The binder covers a patch of a DUF2511 domain-containing protein from Chryseobacterium where a loop bearing two tryptophans, a leucine and a lysine lies beside short helical stretches. It is a 66-residue minibinder, and it meets this surface mainly through its second and third helices.

Target sequence: MSCNSTEHKTLKFTKANYNGKWPFSVSQVEIYCSGYSQIYCKADNGKTYALNGSAKGASHNDPSISKVEEIWLDDPDWEGLKISYGDFITQGLILCENR

Starting binder sequence: QPPSAADRRRLRRYERFFERAKKRFPDHAALFNRAVELARKDASLLAYLRGLALEFPTPDDPPVFQ

Predicted structure:
């Protein structure tokens, strides 16, 4: 078993408790860090999404990792924008440092 | 709202960043252009640009936008 972490630390966010605009069409995500700085989320639809560029690059050929655009919502207040999920990346990067 | 000098410096760095990001992610160029356009008019959207910079470009660009 080459991967180590049987006790992955995750950060859970839910639409019901989120302070701000919820960026996804799903109601819950669990954020985790993998590798050097790859940030992913596992959503309550059972799928895993690559959130940042490092994760998107690393998972390019991995069919088990889905594109975040599948669940990423348009911003109803700002035509042409999507609702930012950058806060989840910032929080996930803290996990990379503390793992 | 009118931008401070610090806000204008941050905006110029984001403009340069998103010019590079459009080359890597051409399918999202409209999103990047719209976000930069709005941030020129409303400095509160500088925080949005920071989030967008984390969401798209590879980590080859340092986190200079914090």
């Amino acid at each position: 078993m080459s991967c180590n972490s049987t006790e992955h630390k995750t950060l859970k966010f839910t639409k019901a408790n989120y302070n701000g605009k919820w960026p996804f069409s799903v109601s819950q995500v669990e954020i985790y860090c993998s590798g050097y700085s790859q940030i992913y989320c596992k959503a309550d639809n059972g799928k895993t999404y690559a959130l940042n560029g490092s994760a998107k690059g690393a998972s390019h050929n991995d069919p088990s990792i889905s594109k975040v655009e599948e669940i990423w919502l348009d911003d109803p207040d700002w035509e042409g924008l999507k609702i930012s999920y950058g806060d989840f990346i910032t929080q996930g990067l803290i996990l990379c440092e503390n793992r | 709202q009118p931008p401070s000098a610090a806000d204008r410096r941050r905006l110029r760095r984001y403009e340069r960043f998103f010019e590079r990001a459009k080359k890597r992610f051409p399918d999202h160029a409209a999103l990047f252009n719209r976000a930069v356009e709005l941030a020129r008019k409303d400095a509160s959207l500088l925080a949005y640009l920071r989030g967008l910079a984390l969401e798209f470009p590879t980590p080859d660009d340092p986190p200079v936008f914090q």

All structures and binding outcomes here are computed predictions, not measurements. Each round mutates the binder, and its mutations are carried forward only if the result beats the best design so far.

## Round 1: Leu45 and Leu52

Phenylalanine goes in place of Leu45, which rests on the target's Trp78, and histidine in place of Leu52, which grazes its Trp72. The pair is expected to lower affinity sharply. No reliable bound structure emerges, so bulk at 45 and polarity at 52 both remain suspects.

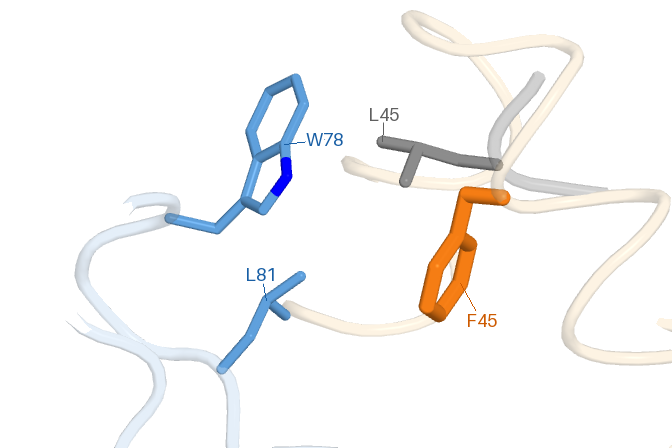
Phenylalanine (orange) in place of Leu45 (gray), overlaid on the earlier pose beside target Trp78 and Leu81 (blue). Here and below, any dashes link polar atoms that lie close in one sampled model; only those that persist from model to model count as bonds in the text.

## Round 2: Arg34 and Gly51

Arg34 hydrogen-bonds to the backbone of target Glu79 and lies against target Gly80 and Leu81, while Gly51 skims target Ser84 and Gly86. Tyrosine in place of Arg34, with histidine in place of Gly51, seems to diminish predicted affinity greatly. The binder's placement becomes uncertain; perhaps the glycine's spot has no room for a ring.

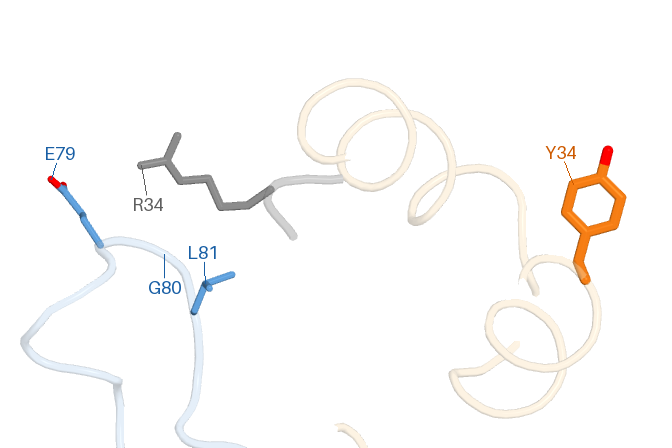
Tyrosine in place of Arg34, overlaid on the earlier pose beside target Glu79, Gly80 and Leu81.

## Round 3: Asp42 and Tyr48

Methionine goes in place of Asp42, which brushes target Trp78, and valine in place of Tyr48, which covers target Leu81, Lys82 and Ser84 and hydrogen-bonds to that lysine's backbone. This form is predicted to perform far worse than the best design so far. It docks unconvincingly, possibly because valine lacks tyrosine's reach and hydroxyl.

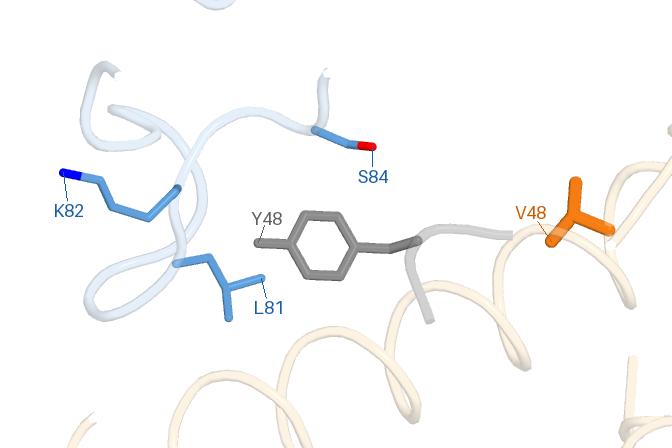
Valine in place of Tyr48, overlaid on the earlier pose beside target Leu81, Lys82 and Ser84.

## Round 4: Arg34 and Phe56

Asparagine goes in place of Arg34, the partner of target Glu79, and leucine in place of Phe56, which leans on target Trp72. The prediction is a probable impairment. Asn34 bonds to the backbone of target Gly80 but lacks arginine's packing, and Leu56 only grazes target Gly53. Either loss of packing could be responsible.

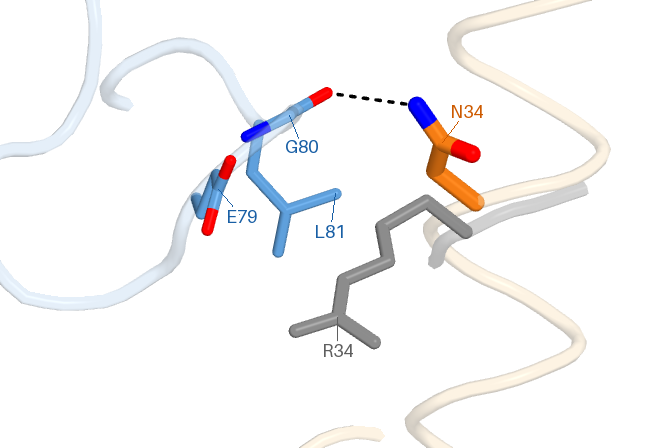
Asparagine in place of Arg34, with target Glu79, Gly80 and Leu81.

## Round 5: Ala35

Ala35, in the second helix, lightly touches target Leu81. With leucine in its place, the binder is a far weaker predicted hit. No dependable complex forms, suggesting that this position has room only for a small side chain.

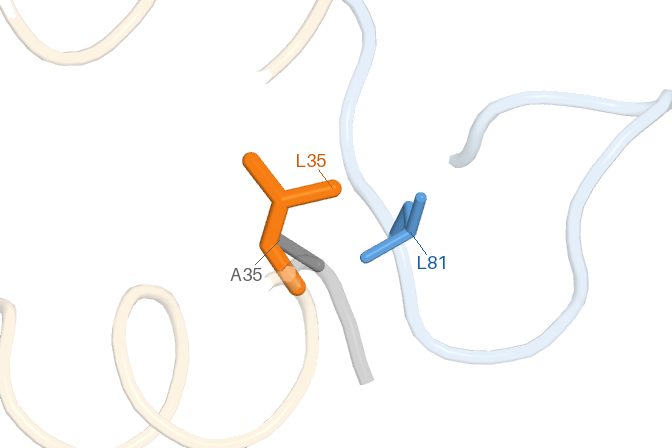
Leucine in place of Ala35, with target Leu81.

## Round 6: Phe25 and Thr58

Tyrosine goes in place of Phe25 and serine in place of Thr58, two loop residues without lasting target contact. Together they are expected to raise affinity, and both are kept. Tyr25 just reaches target Gly53 and Ser58 stays unengaged, so the contacts do not explain the gain.

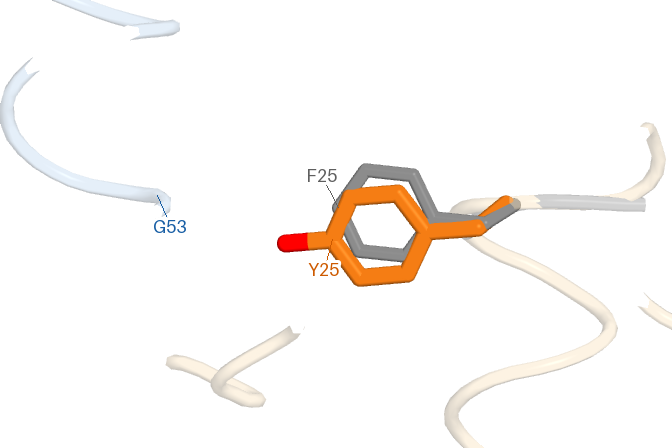
Tyrosine in place of Phe25, with target Gly53.

## Round 7: Arg34 and Tyr48

Arg34 and Tyr48 each hydrogen-bond to the target loop's backbone. Asparagine in place of Arg34, with phenylalanine in place of Tyr48, seems to diminish modelled affinity severely. There is no trustworthy pose to inspect, but shortening one side chain and removing the other's hydroxyl may loosen both holds on the loop.

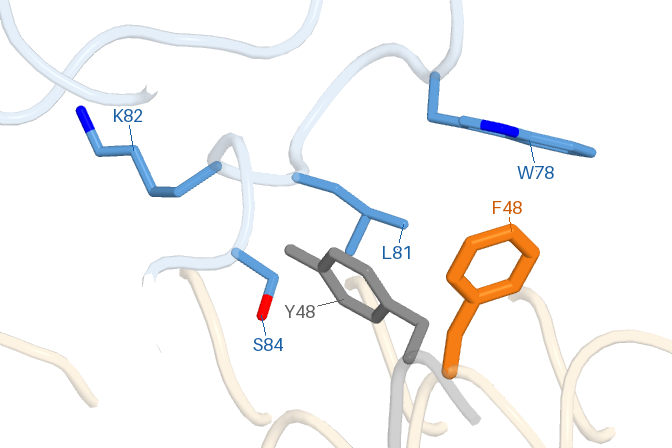
Phenylalanine in place of Tyr48, with target Trp78, Leu81, Lys82 and Ser84.

## Round 8: Leu45 and Leu52

Methionine goes in place of Leu45, on target Trp78, and phenylalanine in place of Leu52, at the edge of target Trp72. This form performs worse in the prediction. Met45 keeps its contact and Phe52 presses on target Trp72 and Ser84, but Tyr48 leaves target Lys82 and Ser84 to bond with target Lys21 and Asp75. The new ring may be displacing it.

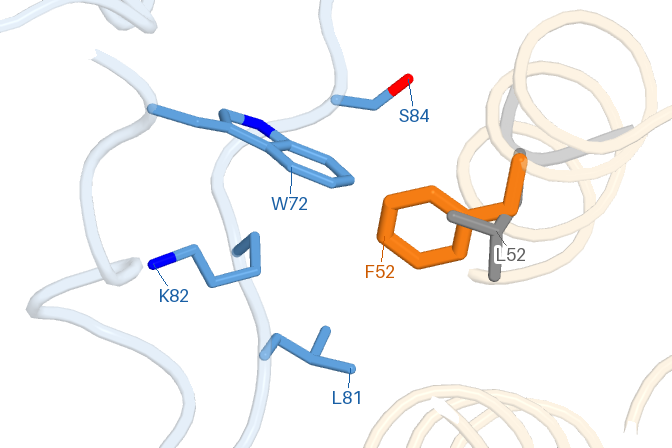
Phenylalanine in place of Leu52, with target Trp72, Leu81, Lys82 and Ser84.

## Round 9: His28 and Phe56

Methionine goes in place of His28, which touches and hydrogen-bonds to target Glu69, and tyrosine in place of Phe56, on target Trp72. The computed result is a probable setback. Tyr56 keeps the tryptophan contact and bonds to the glutamate, while Met28 only skims both. The new bond may not make up for the histidine's.

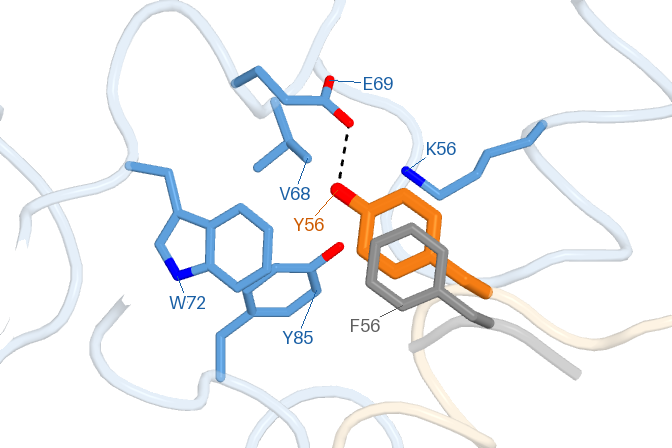
Tyrosine in place of Phe56, with target Lys56, Glu69 and Trp72.

## Round 10: His28 and Leu54

Asparagine goes in place of His28, the partner of target Glu69, and glycine in place of Leu54, which sits on target Gly86 and Ile89. This binder is a weaker predicted hit. Asn28 keeps the hydrogen bond without the packing, Gly54 makes only faint contact, and Glu55 slips off target Trp72. Less buried surface and a floppier helix are plausible causes.

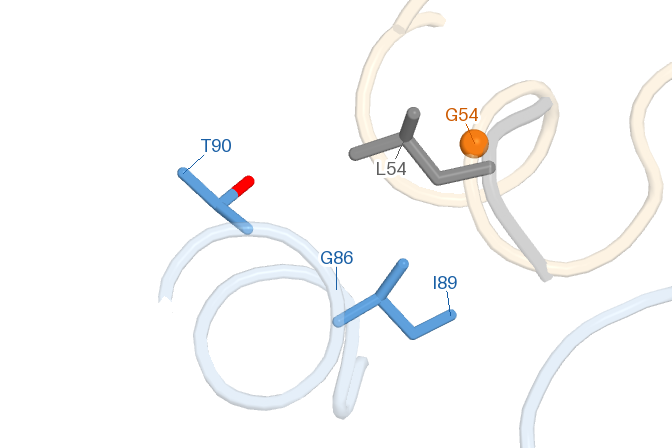
Glycine in place of Leu54, with target Gly86, Ile89 and Thr90.

## Round 11: Pro57

Pro57 sits in a loop against target Gly53. Glutamine in its place is expected to raise affinity greatly, and it is kept.

Gln57 makes backbone-to-backbone hydrogen bonds with target Gly53 and Ser54, and Glu55's backbone also pairs with that glycine. Tyr25 settles on target Lys56 and Leu52 on target Trp72, although Leu54 and Glu55 give up some packing. Proline has no backbone NH and restricts the chain's shape, so removing it probably frees this segment to pair with the target.

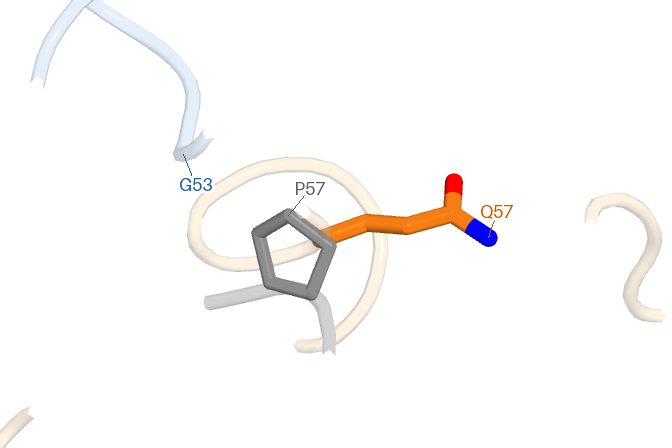
Glutamine in place of Pro57, with target Gly53.

## Round 12: Tyr48 and Glu55

Tyr48 holds the target loop around Lys82, and Glu55 hydrogen-bonds to target Gly53, Lys56, Ser84, Tyr85 and Gly86. Valine in place of each seems to diminish predicted affinity. Val48 scarcely reaches target Leu81, Val55 retains only the backbone bond to target Gly53 and contact with target Tyr85, and Gln57 releases target Ser54. Lost packing and lost hydrogen bonds could both contribute.

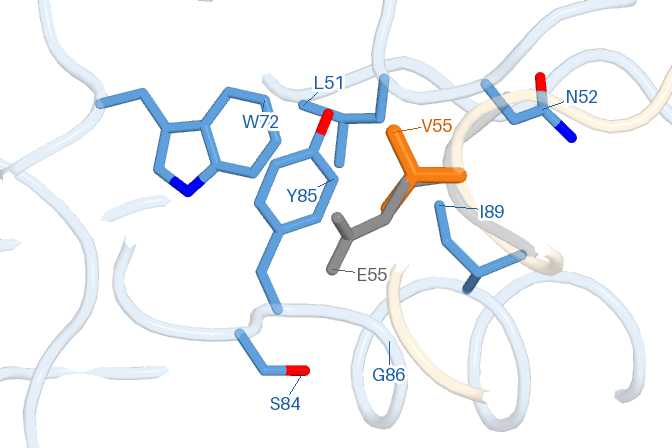
Valine in place of Glu55, with target Trp72, Ser84, Tyr85 and Gly86.

## Round 13: Pro59

Lysine goes in place of Pro59, a loop residue resting on target Ser54. This form is predicted to perform on a par with the best design so far, so proline stays. Lys59 bonds to the same serine through its backbone, apparently an even trade.

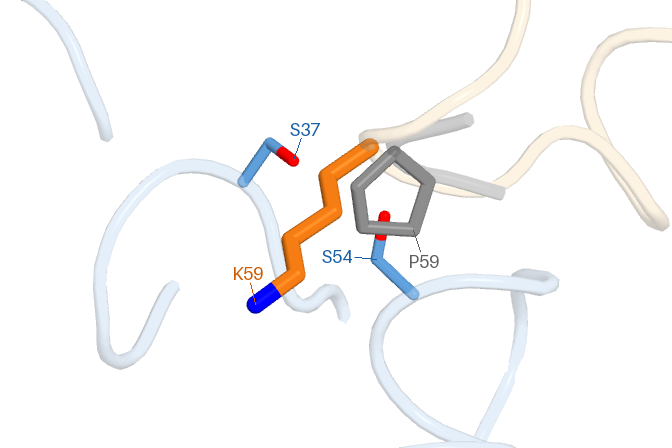
Lysine in place of Pro59, with target Ser37 and Ser54.

## Round 14: Leu54 and Glu55

Tyrosine goes in place of Leu54, on target Ile89, and valine in place of Glu55, with its bonds around target Ser84. The prediction is a probable wash, and neither is kept. Val55 sheds the same bonds as in round 12, while Tyr54 spreads across target Ile89, Thr90 and Leu93. Either the broader ring compensates, or the earlier drop came mostly from losing Tyr48.

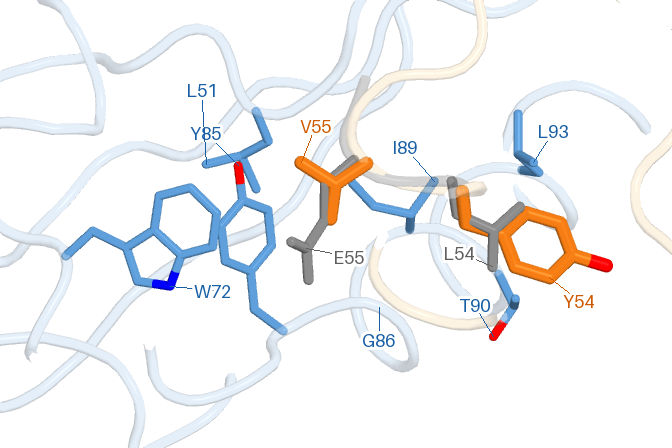
Tyrosine in place of Leu54 and valine in place of Glu55, with target Tyr85, Ile89, Thr90 and Leu93.

## Round 15: Phe56

Leucine goes in place of Phe56, the ring against target Trp72, this time alone. The binder is a far weaker predicted hit. Leu56 leaves the tryptophan and merely brushes target Gly53, and Glu55's backbone loses its bond to target Lys56. Being hydrophobic is apparently not enough here; the tryptophan seems to need an aromatic partner.

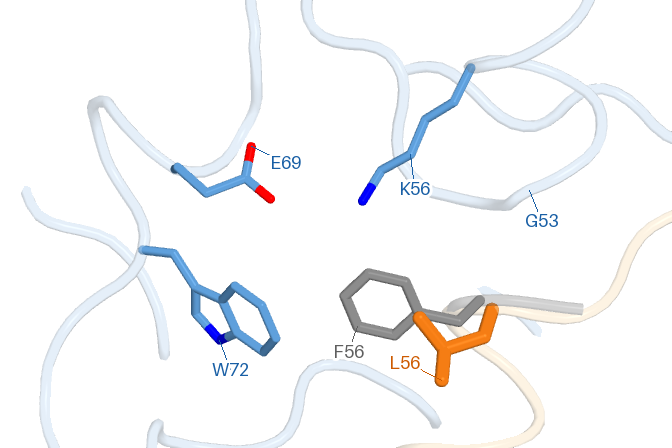
Leucine in place of Phe56, with target Gly53, Lys56, Glu69 and Trp72.

## Round 16: Arg34 and Leu52

Tryptophan goes in place of Arg34, which lies along target Glu79 to Leu81, and isoleucine in place of Leu52, on target Trp72. The pair is expected to leave affinity intact and is not adopted. Trp34 reproduces arginine's hydrogen bond and packing, while Ile52 touches target Trp72 and Ser84. Size and a hydrogen-bond donor may matter more than charge at 34.

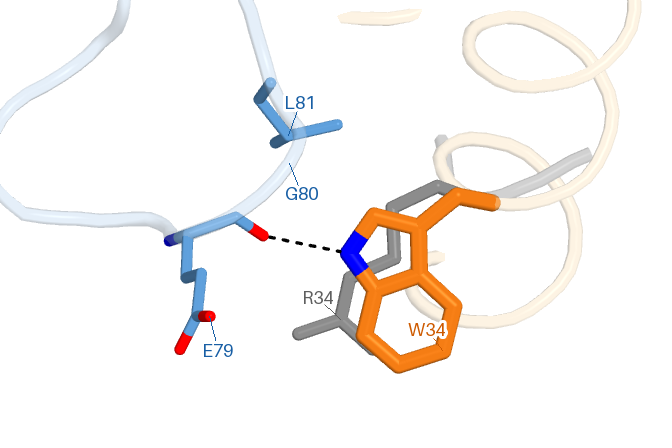
Tryptophan in place of Arg34, with target Glu79, Gly80 and Leu81.

## Round 17: Leu52 and Phe56

Leu52 and Phe56 both lean on target Trp72. Methionine in place of the first and glutamine in place of the second seem to diminish computed affinity. Met52 holds its contact, but Gln56 only skims the surface, and Glu55 again loses its bond to target Lys56. The missing ring is the likelier cause.

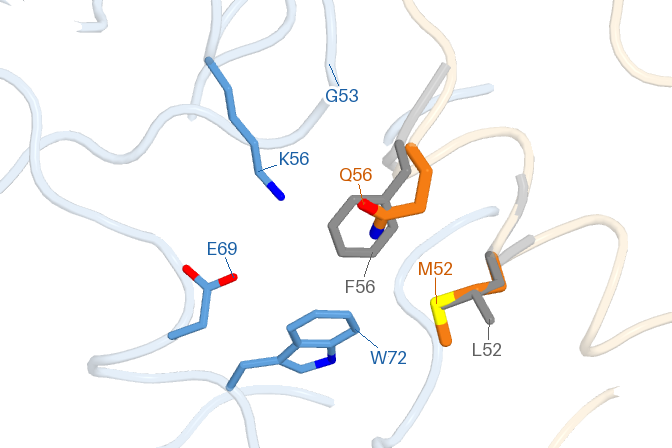
Methionine in place of Leu52 and glutamine in place of Phe56, with target Gly53, Lys56 and Trp72.

## Round 18: Ala29

Glutamate goes in place of Ala29, a second-helix residue with no stable target contact. This form's predicted performance is level with the best design so far, and alanine stays. Glu29 finds no partner either, which probably explains why its charge is tolerated.

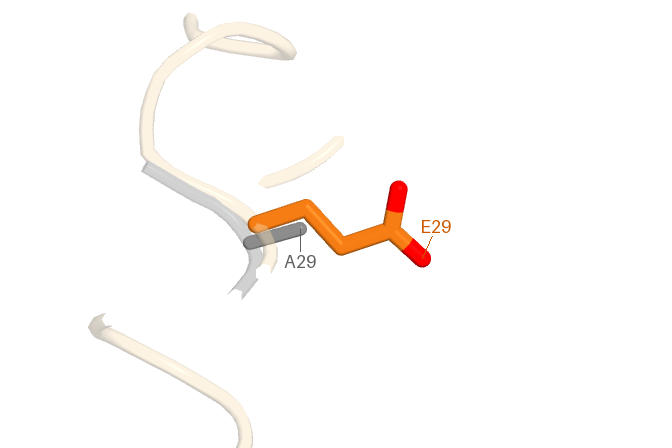
Glutamate in place of Ala29, with no target residue near enough to draw.

## Round 19: Glu55

Methionine goes in place of Glu55, whose side chain hydrogen-bonds to target Ser84 and the backbone of target Tyr85 and Gly86. The prediction is a probable tie, so glutamate remains. Met55 keeps the backbone bond to target Gly53 and lies against those three residues and target Trp72. Nonpolar packing seems able to replace the polar network.

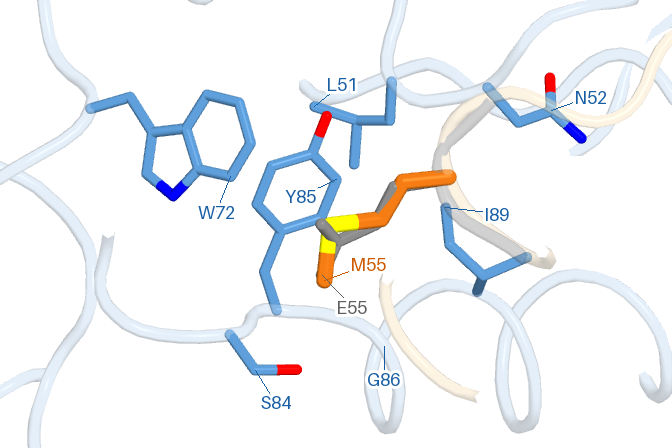
Methionine in place of Glu55, with target Trp72, Ser84, Tyr85 and Gly86.

## What this target wants

The best design overall comes from round 11 and is predicted to bind far better than the start. It carries tyrosine in place of Phe25, glutamine in place of Pro57 and serine in place of Thr58.

Final binder sequence: QPPSAADRRRLRRYERFFERAKKRYPDHAALFNRAVELARKDASLLAYLRGLALEFQSPDDPPVFQ

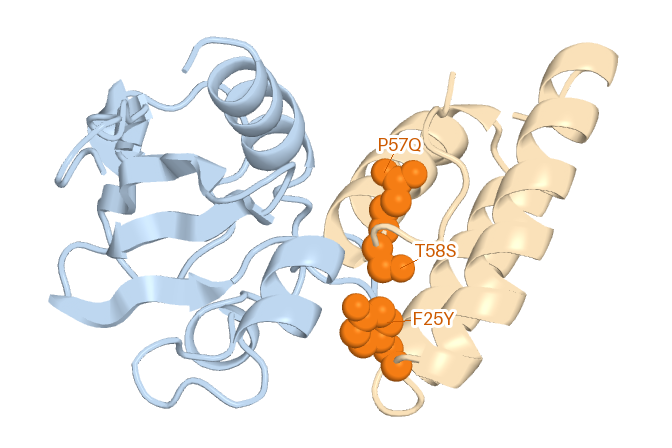
The final complex, with the target pale blue, the binder pale orange and the side chains that differ from the start as orange spheres.

The predictions favor a binder that covers the target's Trp72, Trp78 and Leu81 with nonpolar side chains, here leucines at 31, 38, 45 and 52, plus phenylalanine at 56. They also favor large residues that both pack and hydrogen-bond: Tyr48 and arginine or tryptophan at 34 along the target loop's backbone, and His28 at target Glu69. Most of these preferences rest on contacts and paired mutations, so they are less certain than the one for Phe56.

The clearest predicted gain comes from a backbone at 57 that can pair with target Gly53 and Ser54. Binder position 54 suits a sizeable side chain over target Ile89, position 55 accepts glutamate or methionine, and 29 and 59 tolerate the charged residues tried. The predictions argue against proline at 57, bulk at 35 and losing the ring at 56 and, more tentatively, against trimming Tyr48 or putting rings at 51 and 52.